# A nanobody against a ribosomal subunit interface protein

An aspartate sat on a target helix with an arginine one turn away on either side, a negative charge between two positive ones. With a neighbouring strand and the C-terminal tail, this helix formed the site on the target, a ribosomal subunit interface protein from Rhodospirillales. All structures and binding outcomes here were computed rather than measured.

Target sequence: MQIPLQITFHGIDHSDAVETRIREKITKLQVICDRITSCRVVIEVHHRNTSNLHRKGEPFHIRVSLAVPGADLVVKRDPKDVHENEDIFVALREAFDSIERQLKDYAARQRGDVKTRANSGAAAEV

Starting nanobody: DVQLVESGGGLVQAGGSLRLSCAASGFTIDSYNMYWGRQAPGKGREWVSGIYRGENSMAYAKSVKGRFTISRDNAKNTLYLQMNNLKPEDTALYYCARSTKDDPTFDYWGQGTQVTVSS

Predicted starting complex, target first:
């Protein structure tokens, strides 16, 4: 069963190939957690001039948000190195790998795997 | 030794803003998952927000999404929680916490800073 998906392109034109890849990534996330209720993906290219064409060397800024019971999980993939050609599918994979790590952490917190403090220092009661 | 010290709490009117700080010592905050939690009077502890080690990857409780922003400043070894559009139900003792590098279990947390939101 597909979940609601919103994909927004800023500074670059919409791509059916990109949308298809994002849906495949979401399907894989649903194997990890069947409690995902929606997903939002924002893909931005920041140009010096206003243009929707992606130019070689312009980095992709990607935000992925997952809605799950009790929380929103967010990844902001910002470019770290802009000296190389950037493939949008590689950028998407990096963003979705990060949100997958968060989703696994969310699942652990839902199971109540958080322990009380292990050491003195600044302390709080459980 | 590991220490977490929260500051920036206070009394604020509904709709207002506060920025909480969590100064860390004894470890590098970028190397651990860091969290904010809160405890309202007469209630259990509530997880509020987290930021993943070494990444710009954050999670927010539904009750605070769109109003709160977690961040860190690695140069100051400090975790922040920017709280906007505060509501009376946000009144609580706010504390930061660290998880272990390989386990989402909390091993250290601070004493907390009080946030009181008046209507």
């Amino acid at each position: 069963m597909q979940i609601p998906l919103q994909i927004t392109f800023h500074g670059i034109d919409h791509s059916d190939a990109v949308e298809t890849r994002i849906r495949e990534k979401i399907t894989k996330l649903q194997v990890i957690c069947d409690r995902i209720t929606s997903c939002r993906v924002v893909i931005e290219v920041h140009h010096r001039n206003t243009s929707n064409l992606h130019r070689k060397g312009e980095p992709f800024h990607i935000r992925v948000s997952l809605a799950v019971p009790g929380a929103d999980l967010v990844v902001k993939r910002d470019p770290k190195d802009v000296h190389e050609n950037e493939d949008i599918f590689v950028a998407l994979r990096e963003a979705f790998d990060s949100i997958e790590r968060q989703l696994k952490d969310y699942a652990a917190r839902q199971r109540g795997d958080v322990k009380t403090r292990a050491n003195s220092g600044a302390a709080a009661e459980v | 030794d590991v220490q977490l010290v929260e500051s920036g709490g206070g009394l604020v009117q509904a709709g207002g803003s506060l920025r909480l700080s969590c100064a860390a010592s004894g470890f590098t905050i970028d190397s651990y998952n860091m969290y904010w939690g809160r405890q309202a009077p007469g209630k259990g502890r509530e997880w509020v927000s987290g930021i993943y080690r070494g990444e710009n990857s954050m999670a927010y409780a539904k009750s605070v999404k769109g109003r709160f922003t977690i961040s860190r400043d690695n140069a100051k070894n400090t975790l922040y929680l920017q709280m906007n559009n505060l509501k009376p139900e946000d009144t609580a003792l706010y504390y930061c916490a660290r998880s272990t590098k390989d386990d989402p279990t909390f091993d250290y947390w601070g004493q907390g800073t009080q946030v009181t939101v008046s209507s």

Numbering runs sequentially along each chain, not by an antibody scheme. Initially, binder Asn56, Met58 and Tyr60 paired backbone to backbone with target Lys76, Val74 and Asp72, while binder Tyr35 hydrogen-bonded to the helix aspartate, Asp105. Each mutant was built on the best design so far.

## The loops facing the helix

The first mutant changed Asp102 to Gly and Pro104 to Ser in the binder's CDR3 loop. The aspartate had no lasting contact, and the proline grazed target Asp105, Ala108 and Val114. In the prediction, this mutant may well have bound as tightly as the start, which was retained. Gly102 brushed target Asp105, Ser104 rested on target Val114, and binder Trp109 reached target Ser120 and Gly121, apparently for little net benefit.

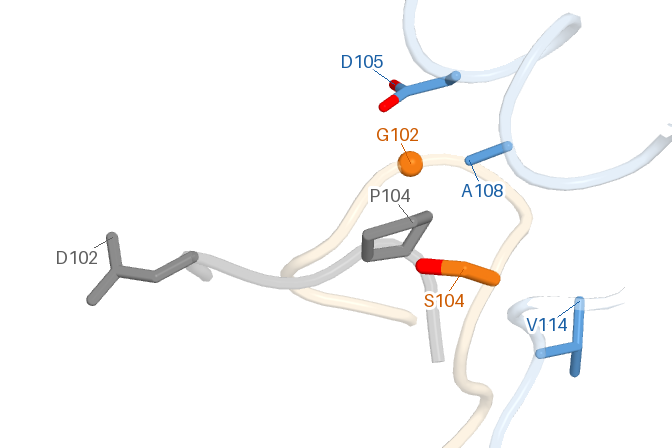
Pro104 to Ser and Asp102 to Gly near target Asp105, Ala108 and Val114, with old side chains gray, new ones orange and target residues blue. Dashes in these pictures mark polar contacts in a single prediction; only those that persist from model to model count as bonds in the text.

The next mutant paired Glu55 to Gly with Asp102 to Gly. Glu55, in CDR2, had a hydrogen bond to target Ser98 and a salt bridge to target Arg101. The model estimated that the pair diminished binding, and it was dropped. No reliable pose emerged, but glycine cannot form a salt bridge, which may have mattered in this background.

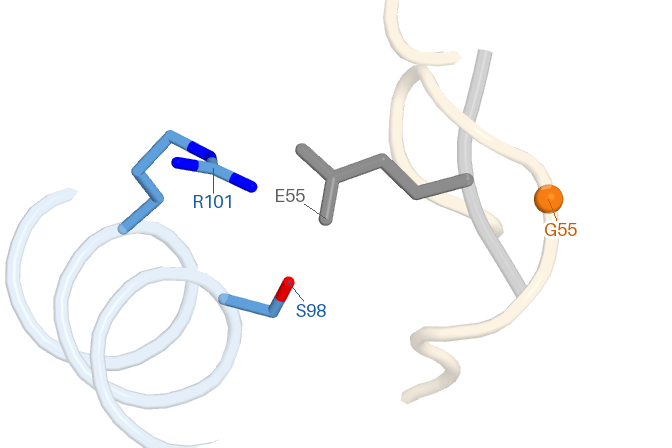
Glu55 to Gly beside target Ser98 and Arg101.

Arg53 to Pro came with Pro104 to Ser. Arg53 had no persistent partner, while Pro104 skimmed the helix and tail. Predicted target engagement improved greatly, making this the best design so far. Ser104 now hydrogen-bonded to target Asp105, and binder Tyr52 settled against the same residue. A hydroxyl suits a carboxylate, but the earlier mutant carrying this serine had shown no gain. Pro53, though without steady contacts, may have helped by stiffening CDR2.

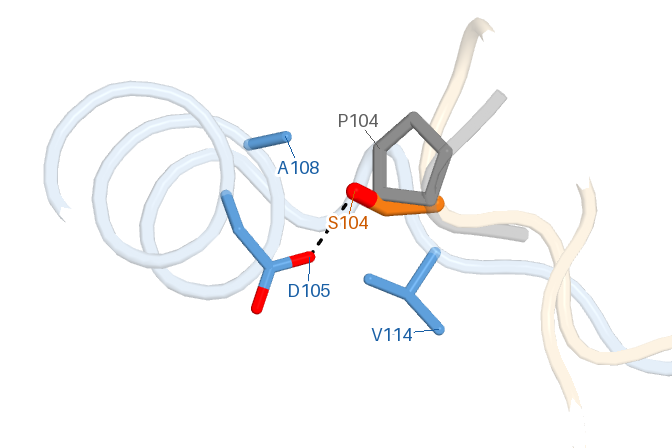
Pro104 to Ser with target Asp105, Ala108 and Val114.

## The strand edge and its surroundings

With Pro53 and Ser104 in place, a mutant changed Asn56 to Glu and Thr105 to Asp. Asn56 lay against target Lys76 and bonded to its backbone, while Thr105 leaned on target Lys115. Modelled in complex, the mutant seemed a weaker binder and was set aside. Glu56 kept its contacts but sat near target Asp78, suggesting charge repulsion. The new aspartate found no partner, binder Ser104 lost its bond to target Asp105, and binder Phe106 left target Val114.

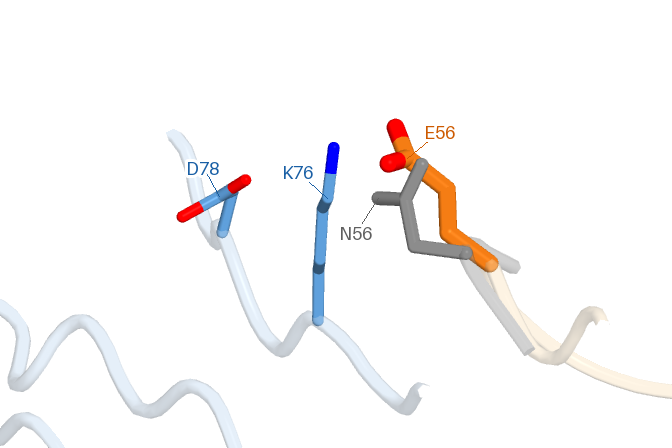
Asn56 to Glu near target Lys76 and Asp78.

Asn56 to Ile, Ala59 to Tyr, Phe106 to Tyr and Asp107 to Leu came together. Asn56 and Ala59 met target Lys76 and Leu73, Phe106 rested on target Val114 and shared a backbone bond with target Lys115, and Asp107 grazed target Arg117. Introducing these replacements sharply decreased predicted affinity, so none was kept. The complex could not be placed reliably. Tyrosine may have crowded the strand at position 59, though no replacement was isolated.

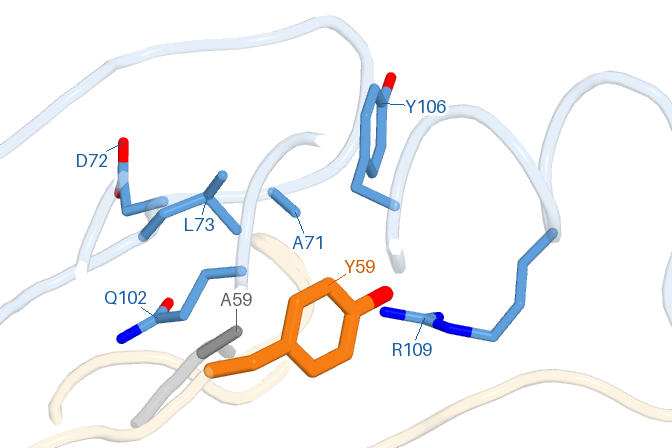
Ala59 to Tyr among target Leu73, Gln102, Tyr106 and Arg109.

Tyr35 to Ala accompanied Asp107 to Gln. Tyr35 both lay against and hydrogen-bonded to target Asp105, whereas Asp107 only brushed target Arg117. After these replacements, the modelled binder likely bound far more loosely, and both were discarded. Its pose was uncertain, but removing the tyrosine's ring and hydroxyl was a plausible cause.

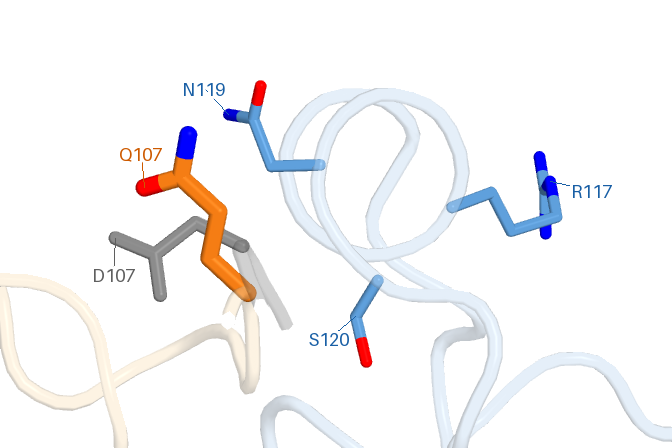
Asp107 to Gln near target Arg117, Asn119 and Ser120.

## The loops around the strand and tail

Another mutant combined Asn33 to Thr, Gly54 to Asp, Glu55 to Gly and Asp102 to Gly. Asn33 lightly touched target Asp105, Glu55 by now only grazed target Lys76, and the others had no lasting contacts. Taken together, these may well have tightened predicted binding, and the mutant became the best design so far.

The binder shifted: its Tyr60 settled on target Val74, while its Tyr35 and Trp47 left target Asp105 and Arg109. None of the new residues made firm contact, so the gain had no clear source. Glu55 was perhaps dispensable because its salt bridge had already gone.

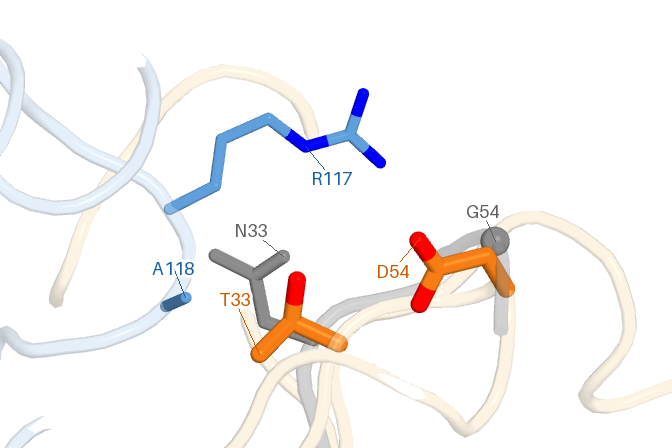
Asn33 to Thr and Gly54 to Asp with target Arg117 and Ala118, the old binder overlaid on the new pose.

From that design came Ser31 to Gly, Ser57 to Thr, Asp103 to Tyr and Ser104 to Asn. Ser31 had no steady partner, Ser57 rested on target Gln102, and Asp103 and Ser104 skimmed target Lys115, the serine also reaching Thr116. The model estimated greatly diminished binding, and the set was rejected. With no dependable pose, crowding by the larger side chains remained a guess.

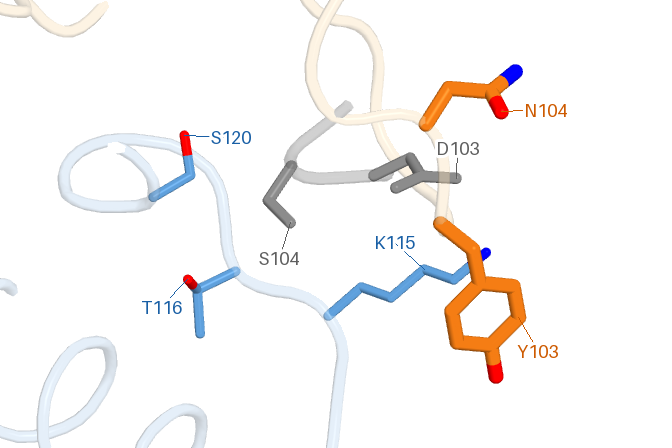
Ser104 to Asn and Asp103 to Tyr, overlaid on the earlier pose near target Lys115, Thr116 and Ser120.

Pro53 to Arg was paired with Ser104 to Gly. The proline had no stable contact, and the serine grazed target Lys115 and Thr116. Predicted engagement fell far below that of the best design so far, which stood. No trustworthy pose was found. Both replacements give the backbone more freedom, so the loops may have held their shape less well.

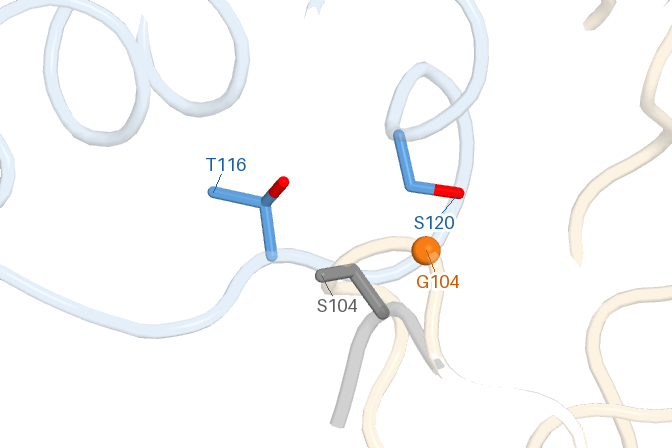
Ser104 to Gly, overlaid on the earlier pose near target Thr116 and Ser120.

Next came Ser57 to Leu and Phe106 to Ser. Ser57 sat against target Gln102, while Phe106 no longer had a steady contact. When modelled, the mutant seemed a much weaker binder and was not kept. Its placement was unresolved, but leucine may have been too large for the space between the target's strand and helix.

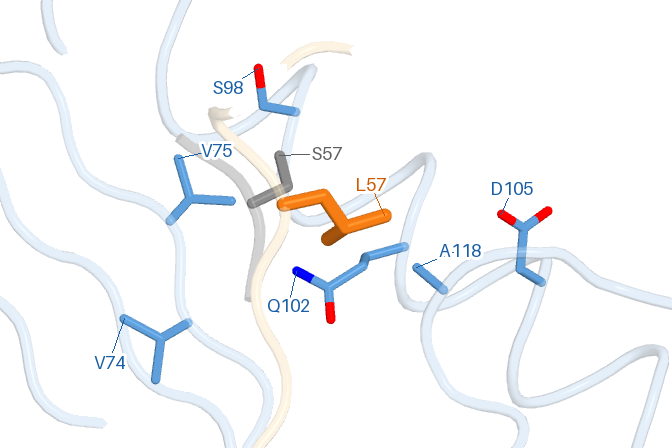
Ser57 to Leu, overlaid on the earlier pose among target Val74, Val75, Ser98 and Gln102.

## Beside target Lys76

Tyr35 to Ser came with Asn56 to Glu. Tyr35 now lacked a lasting partner, and Asn56 still lay along target Lys76. Introducing the pair greatly decreased predicted affinity, and it was dropped. In a shifted pose, Glu56 kept the backbone bond but lost the packing, while binder Lys62 gained a backbone bond to target Gly70. Glutamate may again have suited this spot poorly, or Tyr35 may have supported the binder's own loops.

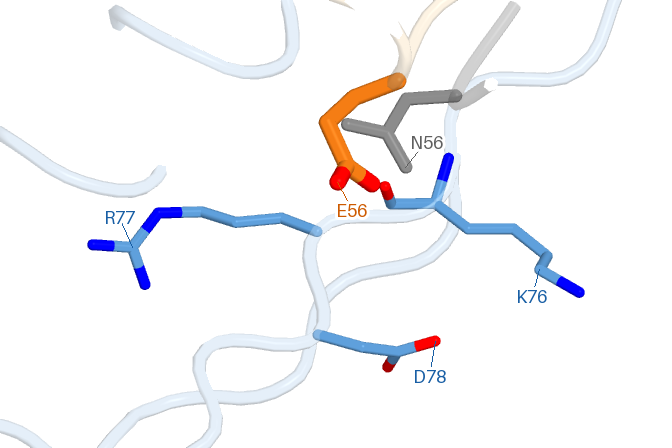
Asn56 to Glu beside target Lys76, Arg77 and Asp78.

Tyr35 to His was then combined with Met58 to Ser. Unlike the unengaged tyrosine, Met58 lay across target Val74 and Lys76, its backbone bonding to target Val74 and Gln102. After these replacements, the binder was expected to bind far more loosely, and neither was retained. Ser58 preserved the hydrogen bonds but not the packing, the pose moved, and binder Trp47 left target Ala71. Backbone pairing may need a nonpolar side chain over it, although His35 could share the blame.

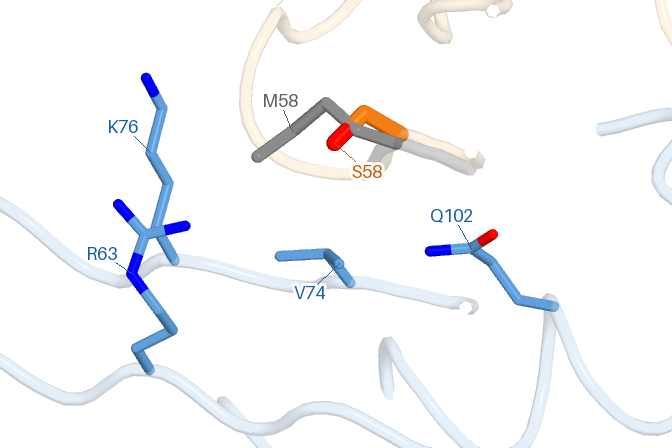
Met58 to Ser with target Arg63, Val74, Lys76 and Gln102.

## Where helix, strand and tail meet

Ser31 to Asp and Phe106 to Ile replaced residues with no steady target contacts. The mutant may well have bound more tightly, according to the prediction, and became the best design so far. Neither new side chain engaged the target, but the pose shifted and binder Ser104 gained a hydrogen bond to target Arg109. The benefit was probably indirect, perhaps through loop shape.

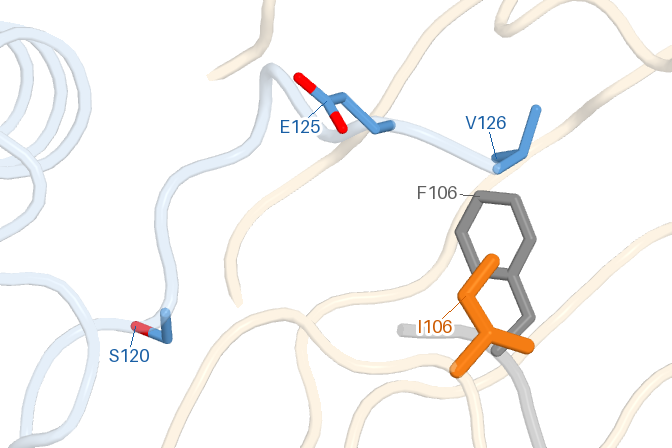
Phe106 to Ile with target Ser120, Glu125 and Val126.

On that background, Tyr52 to Glu accompanied Gly102 to Met. Tyr52 hydrogen-bonded to target Asp105 and nestled against target Gln102, Gly121 and Ala122, while Gly102 skimmed the tail. The model estimated a large loss of binding, and the pair was discarded. Glu52 formed a salt bridge to target Arg101 but lay close to target Asp105, and Met102 found no partner.

As the pose moved, binder Ser104 switched from target Arg109 to Asp105, and binder Tyr60 left target Val74. Binder Arg45 and Trp47 picked up target Thr116 and Arg109. Repulsion and the missing aromatic ring plausibly outweighed these new contacts.

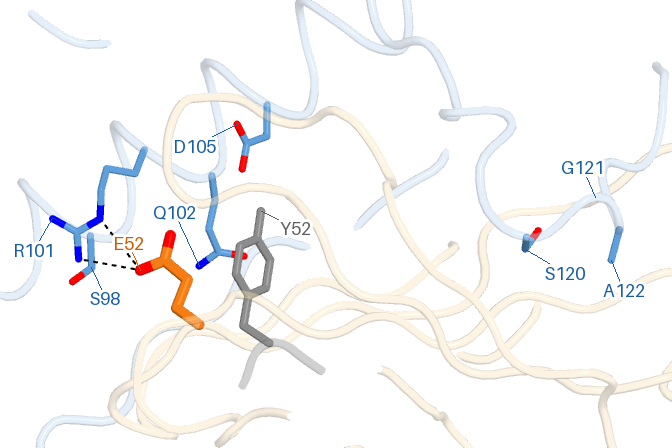
Tyr52 to Glu among target Arg101, Gln102, Asp105, Gly121 and Ala122.

Asp30 to Ser, Thr100 to Arg, Asp103 to Gly and Thr105 to Ala were tried together. Of these, only Asp103 had even a light contact, with target Lys115 and Asn119. Computed engagement was reduced, so the best design so far stayed. The binder shifted, its Ala105 brushed target Lys115, and its Ser104 lost the bond to target Arg109, which may explain part of the decline.

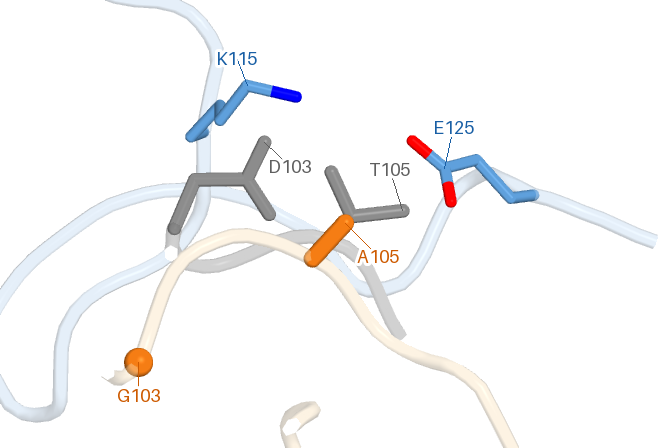
Asp103 to Gly and Thr105 to Ala with target Lys115 and Glu125, the old binder overlaid on the new pose.

Gly55 to Tyr was paired with Ser57 to Thr. Gly55 grazed target Lys76, and Ser57 lightly touched target Val74, Val75, Ser98 and Gln102. Modelled with the target, the mutant seemed a far weaker binder and was rejected. It had no convincing pose. Every mutant enlarging Ser57 had fared badly, suggesting limited room, though each carried other replacements.

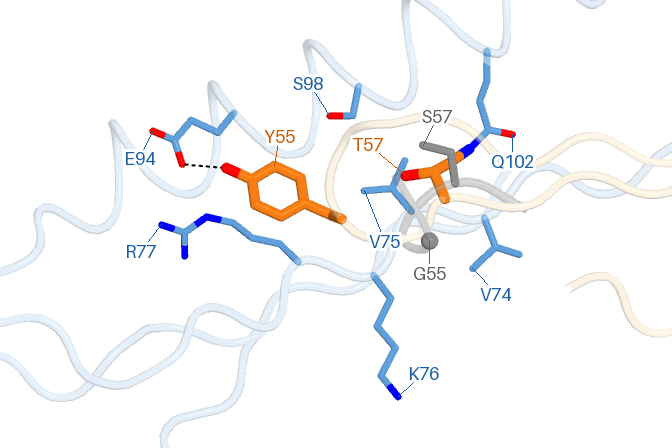
Ser57 to Thr and Gly55 to Tyr near target Val74, Val75, Lys76, Ser98 and Gln102.

## The whole interface

The best design overall carried Ser31 to Asp, Asn33 to Thr, Arg53 to Pro, Gly54 to Asp, Glu55 to Gly, Asp102 to Gly, Pro104 to Ser and Phe106 to Ile. It was predicted to bind far better than the start, with a confidently modelled interface.

Final sequence: DVQLVESGGGLVQAGGSLRLSCAASGFTIDDYTMYWGRQAPGKGREWVSGIYPDGNSMAYAKSVKGRFTISRDNAKNTLYLQMNNLKPEDTALYYCARSTKGDSTIDYWGQGTQVTVSS

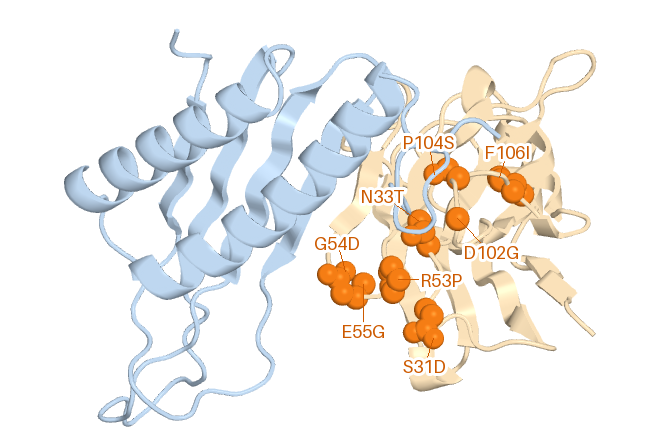
The final complex, target pale blue and binder pale orange, with side chains that differ from the start as orange spheres.

The predictions favored backbone pairing of binder Asn56, Met58 and Tyr60 with the target strand, a long nonpolar side chain at 58, and lysines at 62 and 65 to complement target Asp72. At the helix, they favored neutral hydrogen-bonding groups: binder Tyr52 for target Asp105 and binder Ser104 for target Arg109. In the final model, the target's tail also lay against the binder's aromatic Tyr35, Trp47 and Tyr52 and hydrogen-bonded to its Thr33, although positions 33 and 35 had not shown steady contacts in the later comparisons.

Proline at binder position 53 and small residues at 57 and 59 also appeared to be preferred. The predictions argued against glutamate at 52 or 56, near the target's aspartates, and against replacing Tyr35. Because replacements always came in groups, each of these preferences remained an inference.